The target is Ribonuclease P protein component 2.

Target sequence: MMDKIKTLPSSYREKKRYIIFKIISDEPVSFEELVKAVWRSSINLLGILGVAKTNLRVFPELYDAKKKIFVVRCLPKDVELIRLSVALITEINKKSVCIYSLGVAGTLKSVKTKYYL

Starting antibody Fv, with each chain numbered sequentially: VH: EVQLQESGPSLVKPSQTLSLTCSVTGDVITLDFWSWIRKFPGNKLEYMGYISIGGTTFYHPSLKSRISITRDTSKNQYYLQLNSVTTEDTATYYCASSDDGVWGAGTTVTVSS VL: DIVLTQSPATLSVTPGDSVSLSCRASQSVYDYLHWYQQKSHESPRLLIKYASTLESGIPSRFSGSGSGTDFTLSINSVETEDFGMYFCQQRLGPLRTFGGGTKLEIK

In silico complex, binder last:
């Protein structure tokens, strides 16, 4: 058996999930600080190999420092693990934070229309 | 299909304000990020800034005192204003969608007496 | 500011050759690195997103690799339509920057 669809994501229309998070903090958090924190927490929880299998991505274009929301992509099977890895972040560059999920969407278009208008 | 087209003057005098329009077809401007990018003589590209879905703007720090990006949702257009131009602002100006890679054709603006 | 240094500045090749273009960042940009092609009298064309993801409609002879500070765009068997300028762009934060470009020209 050769299950090419499951092992060739870009060539075979692999589905993705987009998790929308709200960040509560008293001080501004830059996108660079946020990305470092998300990756570090995810690697701590899942290991480097584990994170690679999640198709993890944080979108700079969707980081809204005024609305304090950001978006993380992963595979459908990993949504709860990524939600946990982000929820475990309580400090970014010595700034106290609380991060929680607002929802999950199947497309970036849905994310934009539902959470950014 | 999303298409972008820049329009505005090709010649602007030093100390004046450069004003450009980007007309967007095939998409609604409130549903994406929209950028201005310029290419100087000598092939140097500079990201000038963007306007987000919610209307929040980001500007390149070196331009922050002179630049304004605005939009008119009823016309499906967004705009670049660059105040107090000098000959160093001579460039081809592009509008572009967010990270989807759709760029306008570009408009060359010369700043000269 | 994150500085991107592209090398070489010019690369002269014969169609059919395979080539690699380098982009080096002054600090880690993780995989937030895009590659663009710009031919004479055209606007830039997105080739590669996030270091290695081929944009829809781009020929498979193009590929990207690298992460952190060192990135490579590879063209396997250059075709005559591939000559032009190639730019890398980092998108780690709202301040996006471009490399100085590599000119790919016919030998």
């Amino acid at each position: 058996m050769m299950d090419k669809i499951k092992t060739l994501p870009s060539s075979y229309r692999e589905k993705k999930r987009y998790i929308i998070f709200k960040i509560i903090s008293d001080e501004p958090v830059s996108f660079e600080e946020l990305v470092k924190a998300v990756w570090r927490s995810s690697i701590n929880l899942l290991g480097i190999l584990g994170v690679a299998k999640t198709n993890l991505r944080v979108f700079p274009e969707l980081y809204d420092a005024k609305k304090k929301i950001f978006v993380v992509r992963c595979l459908p099977k990993d949504v709860e693990l990524i939600r946990l890895s982000v929820a475990l972040i309580t400090e970014i560059n010595k700034k106290s934070v609380c991060i929680y999920s607002l929802g999950v969407a199947g497309t970036l278009k849905s994310v934009k229309t539902k959470y950014y208008l | 299909e999303v298409q972008l087209q820049e329009s505005g003057p090709s010649l602007v005098k030093p100390s004046q304000t450069l004003s450009l329009t980007c007309s967007v077809t095939g998409d609604v401007i409130t549903l994406d990020f929209w950028s201005w990018i310029r290419k100087f003589p000598g092939n140097k590209l500079e990201y000038m800034g963007y306007i987000s879905i919610g209307g929040t703007t980001f500007y390149h720090p070196s331009l922050k005192s002179r630049i304004s990006i605005t939009r008119d949702t009823s016309k499906n257009q967004y705009y670049l204003q660059l105040n107090s131009v000098t000959t160093e602002d001579t460039a081809t100006y592009y509008c572009a969608s967010s990270d989807d890679g759709v760029w306008g054709a570009g408009t060359t603006v010369t700043v000269s007496s | 500011d994150i500085v991107l240094t592209q090398s070489p500045a010019t690369l002269s090749v014969t169609p059919g050759d395979s080539v690699s273009l380098s982009c080096r960042a002054s600090q880690s940009v993780y995989d937030y690195l895009h590659w663009y092609q710009q031919k004479s009298h055209e606007s830039p064309r997105l080739l590669i997103k996030y270091a290695s993801t081929l944009e829809s409609g781009i020929p498979s002879r193009f590929s990207g690799s690298g992460s952190g500070t060192d990135f490579t765009l590879s063209i396997n068997s250059v075709e005559t339509e591939d000559f032009g300028m190639y730019f890398c762009q980092q998108r780690l934060g709202p301040l996006r920057t471009f490399g100085g470009g590599t000119k790919l020209e016919i030998k």

All structures and binding effects described here are computed, and none has been measured.

If VH p.Ile53Leu is introduced into the starting design, binding is predicted to weaken. In CDR-H2, Ile53 rests against target Lys112, Tyr116 and Leu117. Leucine only moves the side chain's branch point, yet the complex can no longer be modelled reliably, so there are no new contacts to explain the loss. The starting design remains the reference.

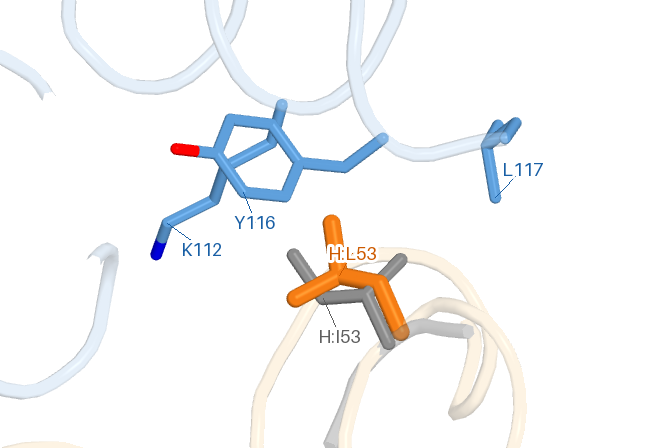
VH p.Ile53Leu near target Lys112, Tyr116 and Leu117, with the old side chain in gray, the new one in orange and target residues in blue. Here and below, any dashes link polar atoms that lie close in one sampled model; the text goes by what most predictions agree on, which may be fewer bonds.

With VH p.Thr30Gln, predicted affinity is retained. Threonine at this CDR-H1 position only grazes target Leu117, and the longer glutamine does the same. The position seems too peripheral for the swap to matter, and Thr30 stays.

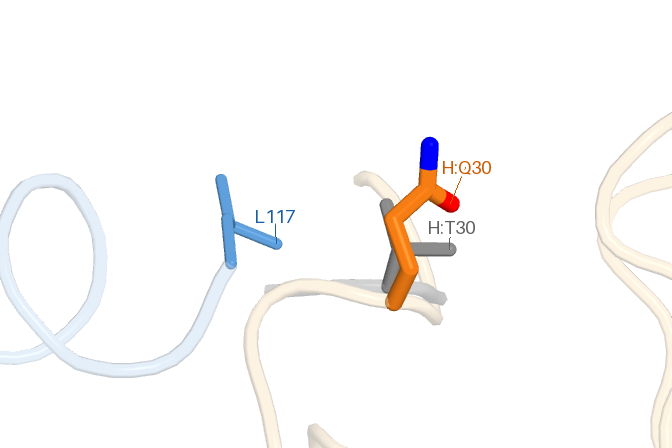
VH p.Thr30Gln beside target Leu117.

Next is VH p.Gly54Asn, and computed binding holds. Gly54 in CDR-H2 brushes target Tyr116, whereas asparagine lies against target Trp39 and hydrogen-bonds to the backbone of target Leu56. The whole binder sits differently in this model, so these contacts are not simple additions to the old interface. The reference is unchanged.

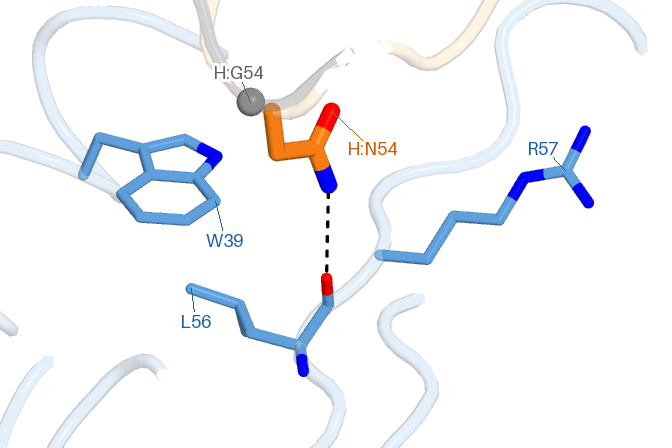
VH p.Gly54Asn with target Trp39, Leu56 and Arg57, the old binder overlaid on the new pose.

If VH p.Asp32Asn/p.Gly54Ser is introduced, binding is expected to improve. In CDR-H1, Asp32 forms a salt bridge with target Lys112, which neutral asparagine reduces to a light touch. Ser54 reaches a target loop, hydrogen-bonding to Asp64 and resting against Lys67. A small hydroxyl side chain plausibly suits that charged loop, but neither substitution is tested alone, so the credit cannot be assigned. This variant becomes the reference.

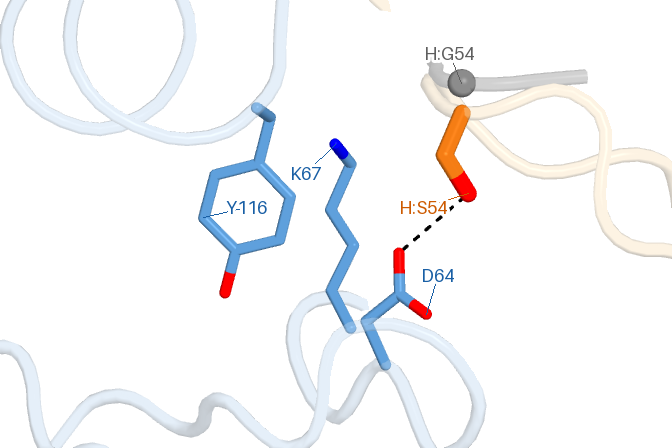
VH p.Gly54Ser with target Asp64, Lys67 and Tyr116.

For VL p.Leu92Val, predicted affinity falls sharply. Leu92 in CDR-L3 sits against Phe31 and Glu32 on a target helix. Valine is also hydrophobic but shorter, and may be unable to reach that surface. This is only an inference, since the variant yields no dependable binding pose. Leu92 is kept.

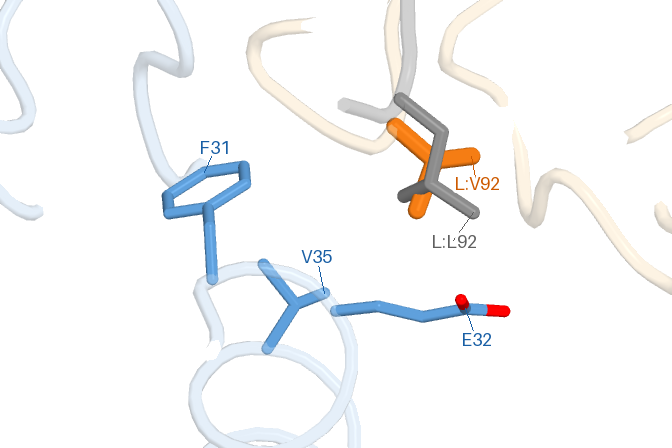
VL p.Leu92Val with target Phe31, Glu32 and Val35.

Then comes VL p.Tyr50Gln, and modelled binding worsens. Tyr50 in CDR-L2 lies against Arg57 on a target strand, and aromatic rings are good partners for arginine. With glutamine the binder adopts another pose, where this residue only skims target Glu33 and Asn93. Losing the arginine contact may be what unsettles it, and the variant is dropped.

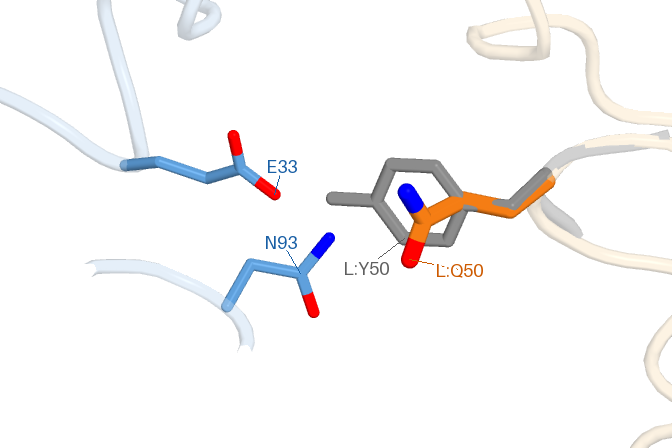
VL p.Tyr50Gln with target Glu33 and Asn93, the old binder overlaid on the new pose.

If VH p.Phe33Gln is introduced, predicted binding improves. Phe33 in CDR-H1 contacts target Glu61 and Leu62, while glutamine keeps only Glu61. A polar amide is probably a better neighbour for that carboxylate than a phenyl ring, although no new hydrogen bond appears to confirm it. Gln33 joins the reference.

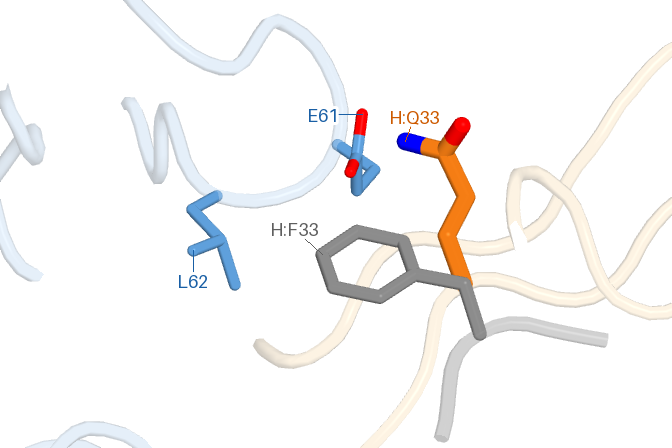
VH p.Phe33Gln with target Glu61 and Leu62.

With VL p.Tyr50Asp, computed affinity is on a par with the reference. Aspartate stays against target Arg57 and adds a salt bridge to it. Elsewhere, VL Tyr32 now touches that arginine and VH Ser98 meets target Glu61. Charge pairing apparently replaces the ring's contribution without exceeding it, so Tyr50 stays.

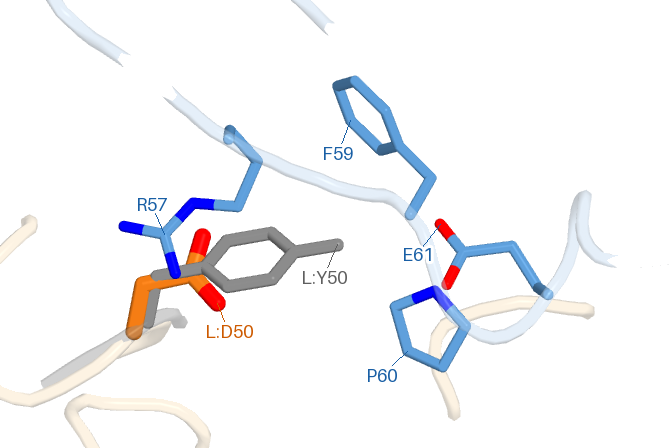
VL p.Tyr50Asp with target Arg57, Phe59, Pro60 and Glu61.

The next substitution is VL p.Gly93Thr, and binding is predicted to strengthen. Gly93 in CDR-L3 has no stable contact with the target, and threonine makes only a glancing one with target Glu32. That hardly explains the gain, though replacing a flexible glycine might steady the loop that carries VL Leu92. This variant is the new reference.

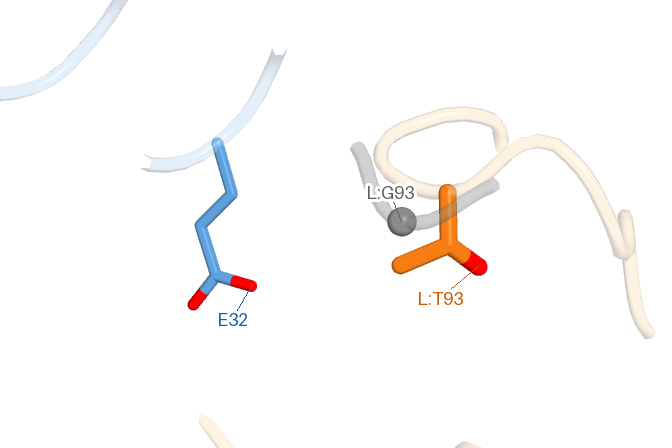
VL p.Gly93Thr beside target Glu32.

If VH p.Ile53Leu is introduced again, now into this reference, predicted binding stays about the same. Isoleucine here contacts target Lys112 and Tyr116, and leucine keeps both while adding target Leu62. The same substitution was unfavorable in the starting design, so its effect seems to depend on the rest of the binder. Ile53 is kept.

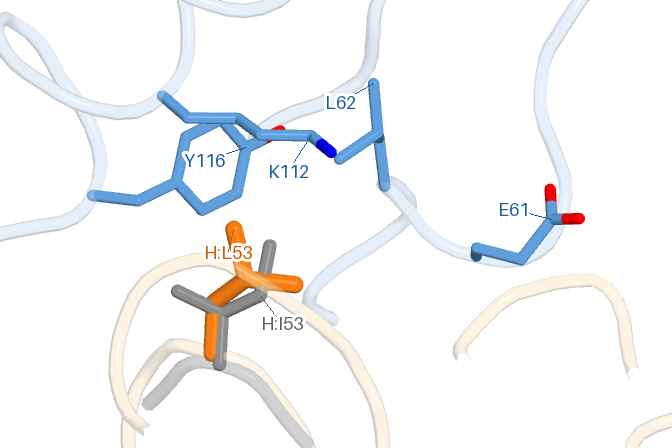
VH p.Ile53Leu with target Glu61, Leu62, Lys112 and Tyr116.

For VL p.Ser52Thr, modelled affinity is unchanged. Neither serine nor threonine at this CDR-L2 position makes lasting contact with the target, so the extra methyl group presumably has nothing to act on. The reference stands.

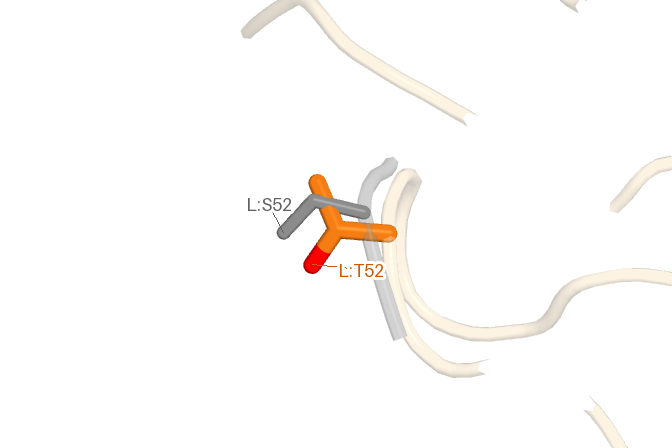
VL p.Ser52Thr, with no target residue close enough to be drawn.

Next, VH p.Thr30Pro/VL p.Asp31Glu are made together, and computed binding holds. Proline gives up the faint contact between VH Thr30 and target Leu117. In CDR-L1, glutamate preserves the salt bridge that VL Asp31 makes with target Arg57, and VL Tyr50 gains contact with target Phe59. Either acid seems able to reach the flexible arginine, but neither substitution is carried forward.

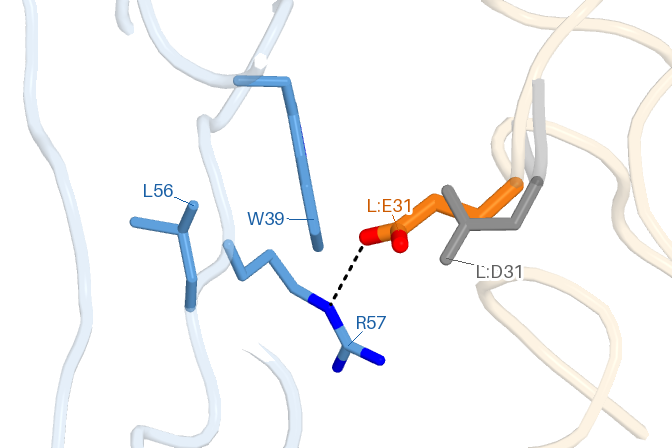
VL p.Asp31Glu with target Trp39, Leu56 and Arg57.

If VL p.Arg91Ser is introduced, binding is expected to stay about level. Arg91 in CDR-L3 forms a salt bridge with target Glu61, while serine merely grazes target Pro60. VH Asp99 comes up against target Glu61, and VH Ser54 loses its contact with target Lys67. The salt bridge looks dispensable, perhaps because its attraction is offset by the cost of stripping water from the charges. With no gain, Arg91 stays.

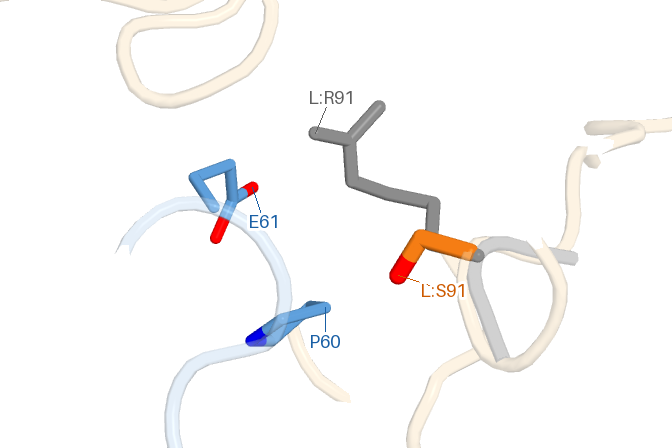
VL p.Arg91Ser with target Pro60 and Glu61.

With VL p.Tyr32Asn, predicted affinity drops far below the reference. In CDR-L1, Tyr32 nestles against target Phe31, Val35 and Pro60 and hydrogen-bonds to the backbone of target Val58. Asparagine retains only Pro60, and is probably too short and polar to fill this hydrophobic site. VL Tyr30 picks up target Val35 and Lys36, and VL Tyr50 picks up target Phe59, but these do not compensate. The variant is discarded.

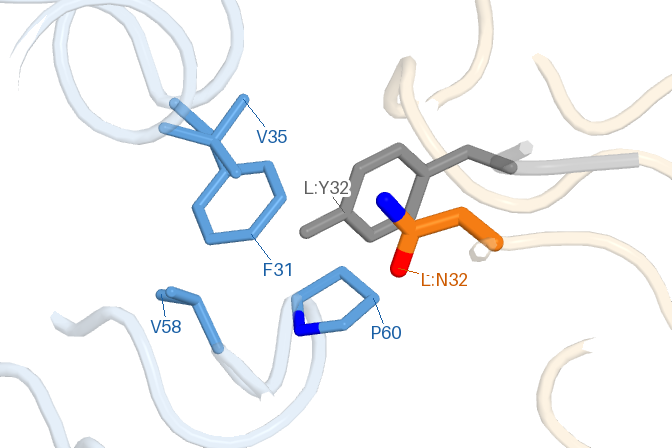
VL p.Tyr32Asn with target Phe31, Val35, Val58 and Pro60.

At the same position comes VL p.Tyr32Thr, and modelled binding worsens. Threonine likewise keeps only target Pro60 and loses the backbone hydrogen bond. VL Tyr30 gains target Val35, Lys36 and Trp39, while VH Leu31 and Ser54 lose target Lys112 and Lys67, respectively. The contacts do not clearly explain why this loss is milder than with asparagine, but both results suggest that the site needs tyrosine's bulk and reach. Tyr32 stays.

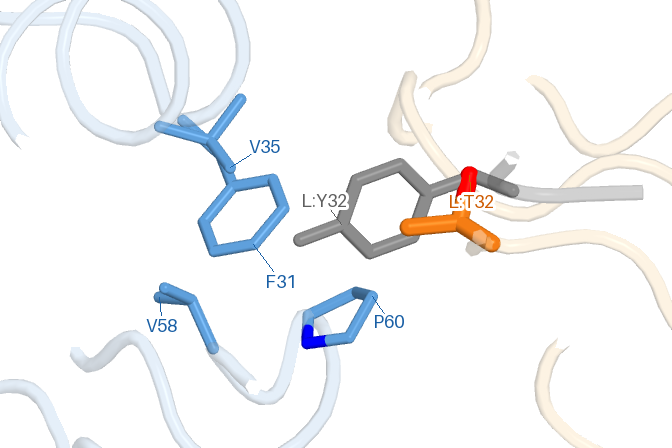
VL p.Tyr32Thr with target Phe31, Val35, Val58 and Pro60.

If VL p.Tyr50Arg/p.Thr93Val is introduced, binding is predicted to weaken greatly. Arg50 still lies against target Arg57, but brings a positive charge close to both it and target Arg73. Val93 brushes target Glu32 just as threonine does, and VL Tyr30 gains target Val35 and Lys36. Repulsion is the likeliest cause, and fits the tolerance for aspartate at VL position 50, but a contribution from Val93 cannot be excluded. Neither substitution is kept.

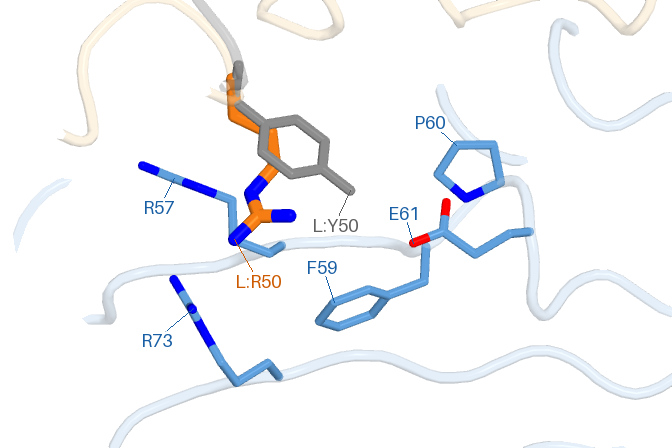
VL p.Tyr50Arg with target Arg57, Phe59, Pro60, Glu61 and Arg73.

The best design overall carries VH p.Asp32Asn/p.Phe33Gln/p.Gly54Ser and VL p.Gly93Thr. It is predicted to bind far better than the starting design, and its interface is modelled with confidence.

Final sequence: VH: EVQLQESGPSLVKPSQTLSLTCSVTGDVITLNQWSWIRKFPGNKLEYMGYISISGTTFYHPSLKSRISITRDTSKNQYYLQLNSVTTEDTATYYCASSDDGVWGAGTTVTVSS VL: DIVLTQSPATLSVTPGDSVSLSCRASQSVYDYLHWYQQKSHESPRLLIKYASTLESGIPSRFSGSGSGTDFTLSINSVETEDFGMYFCQQRLTPLRTFGGGTKLEIK

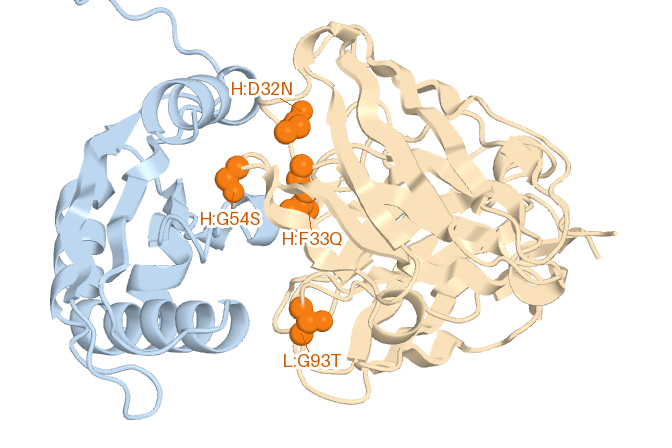
The final complex, with the target in pale blue, the binder in pale orange and the side chains that differ from the start as orange spheres.

Against this target, the predictions favor large side chains over the hydrophobic surface around its Phe31, Val35 and Pro60: tyrosine at VL 32, which also bonds to the target backbone, and leucine at VL 92. Next to that leucine, threonine at VL 93 does better than glycine. Target Arg57 is best met by an acid at VL 31 and by tyrosine or aspartate at VL 50.

On the VH side, the models favor polar, uncharged residues facing the target's charges. Gln33 sits by target Glu61, and the jointly introduced Asn32 and Ser54 hydrogen-bond to target Lys112 and Asp64, respectively, in the final model. VH Leu31 and Ile53 supply hydrophobic contact around target Lys112, Tyr116 and Leu117.

The predictions argue against shrinking VL Tyr32 or Leu92, against glutamine at VL 50, and probably against positive charge near target Arg57 and Arg73. They show little to gain from the swaps tried at VH 30 and VL 52, and no automatic benefit from a salt bridge, since adding one at VL 50 and removing one at VL 91 both leave computed binding about where it was.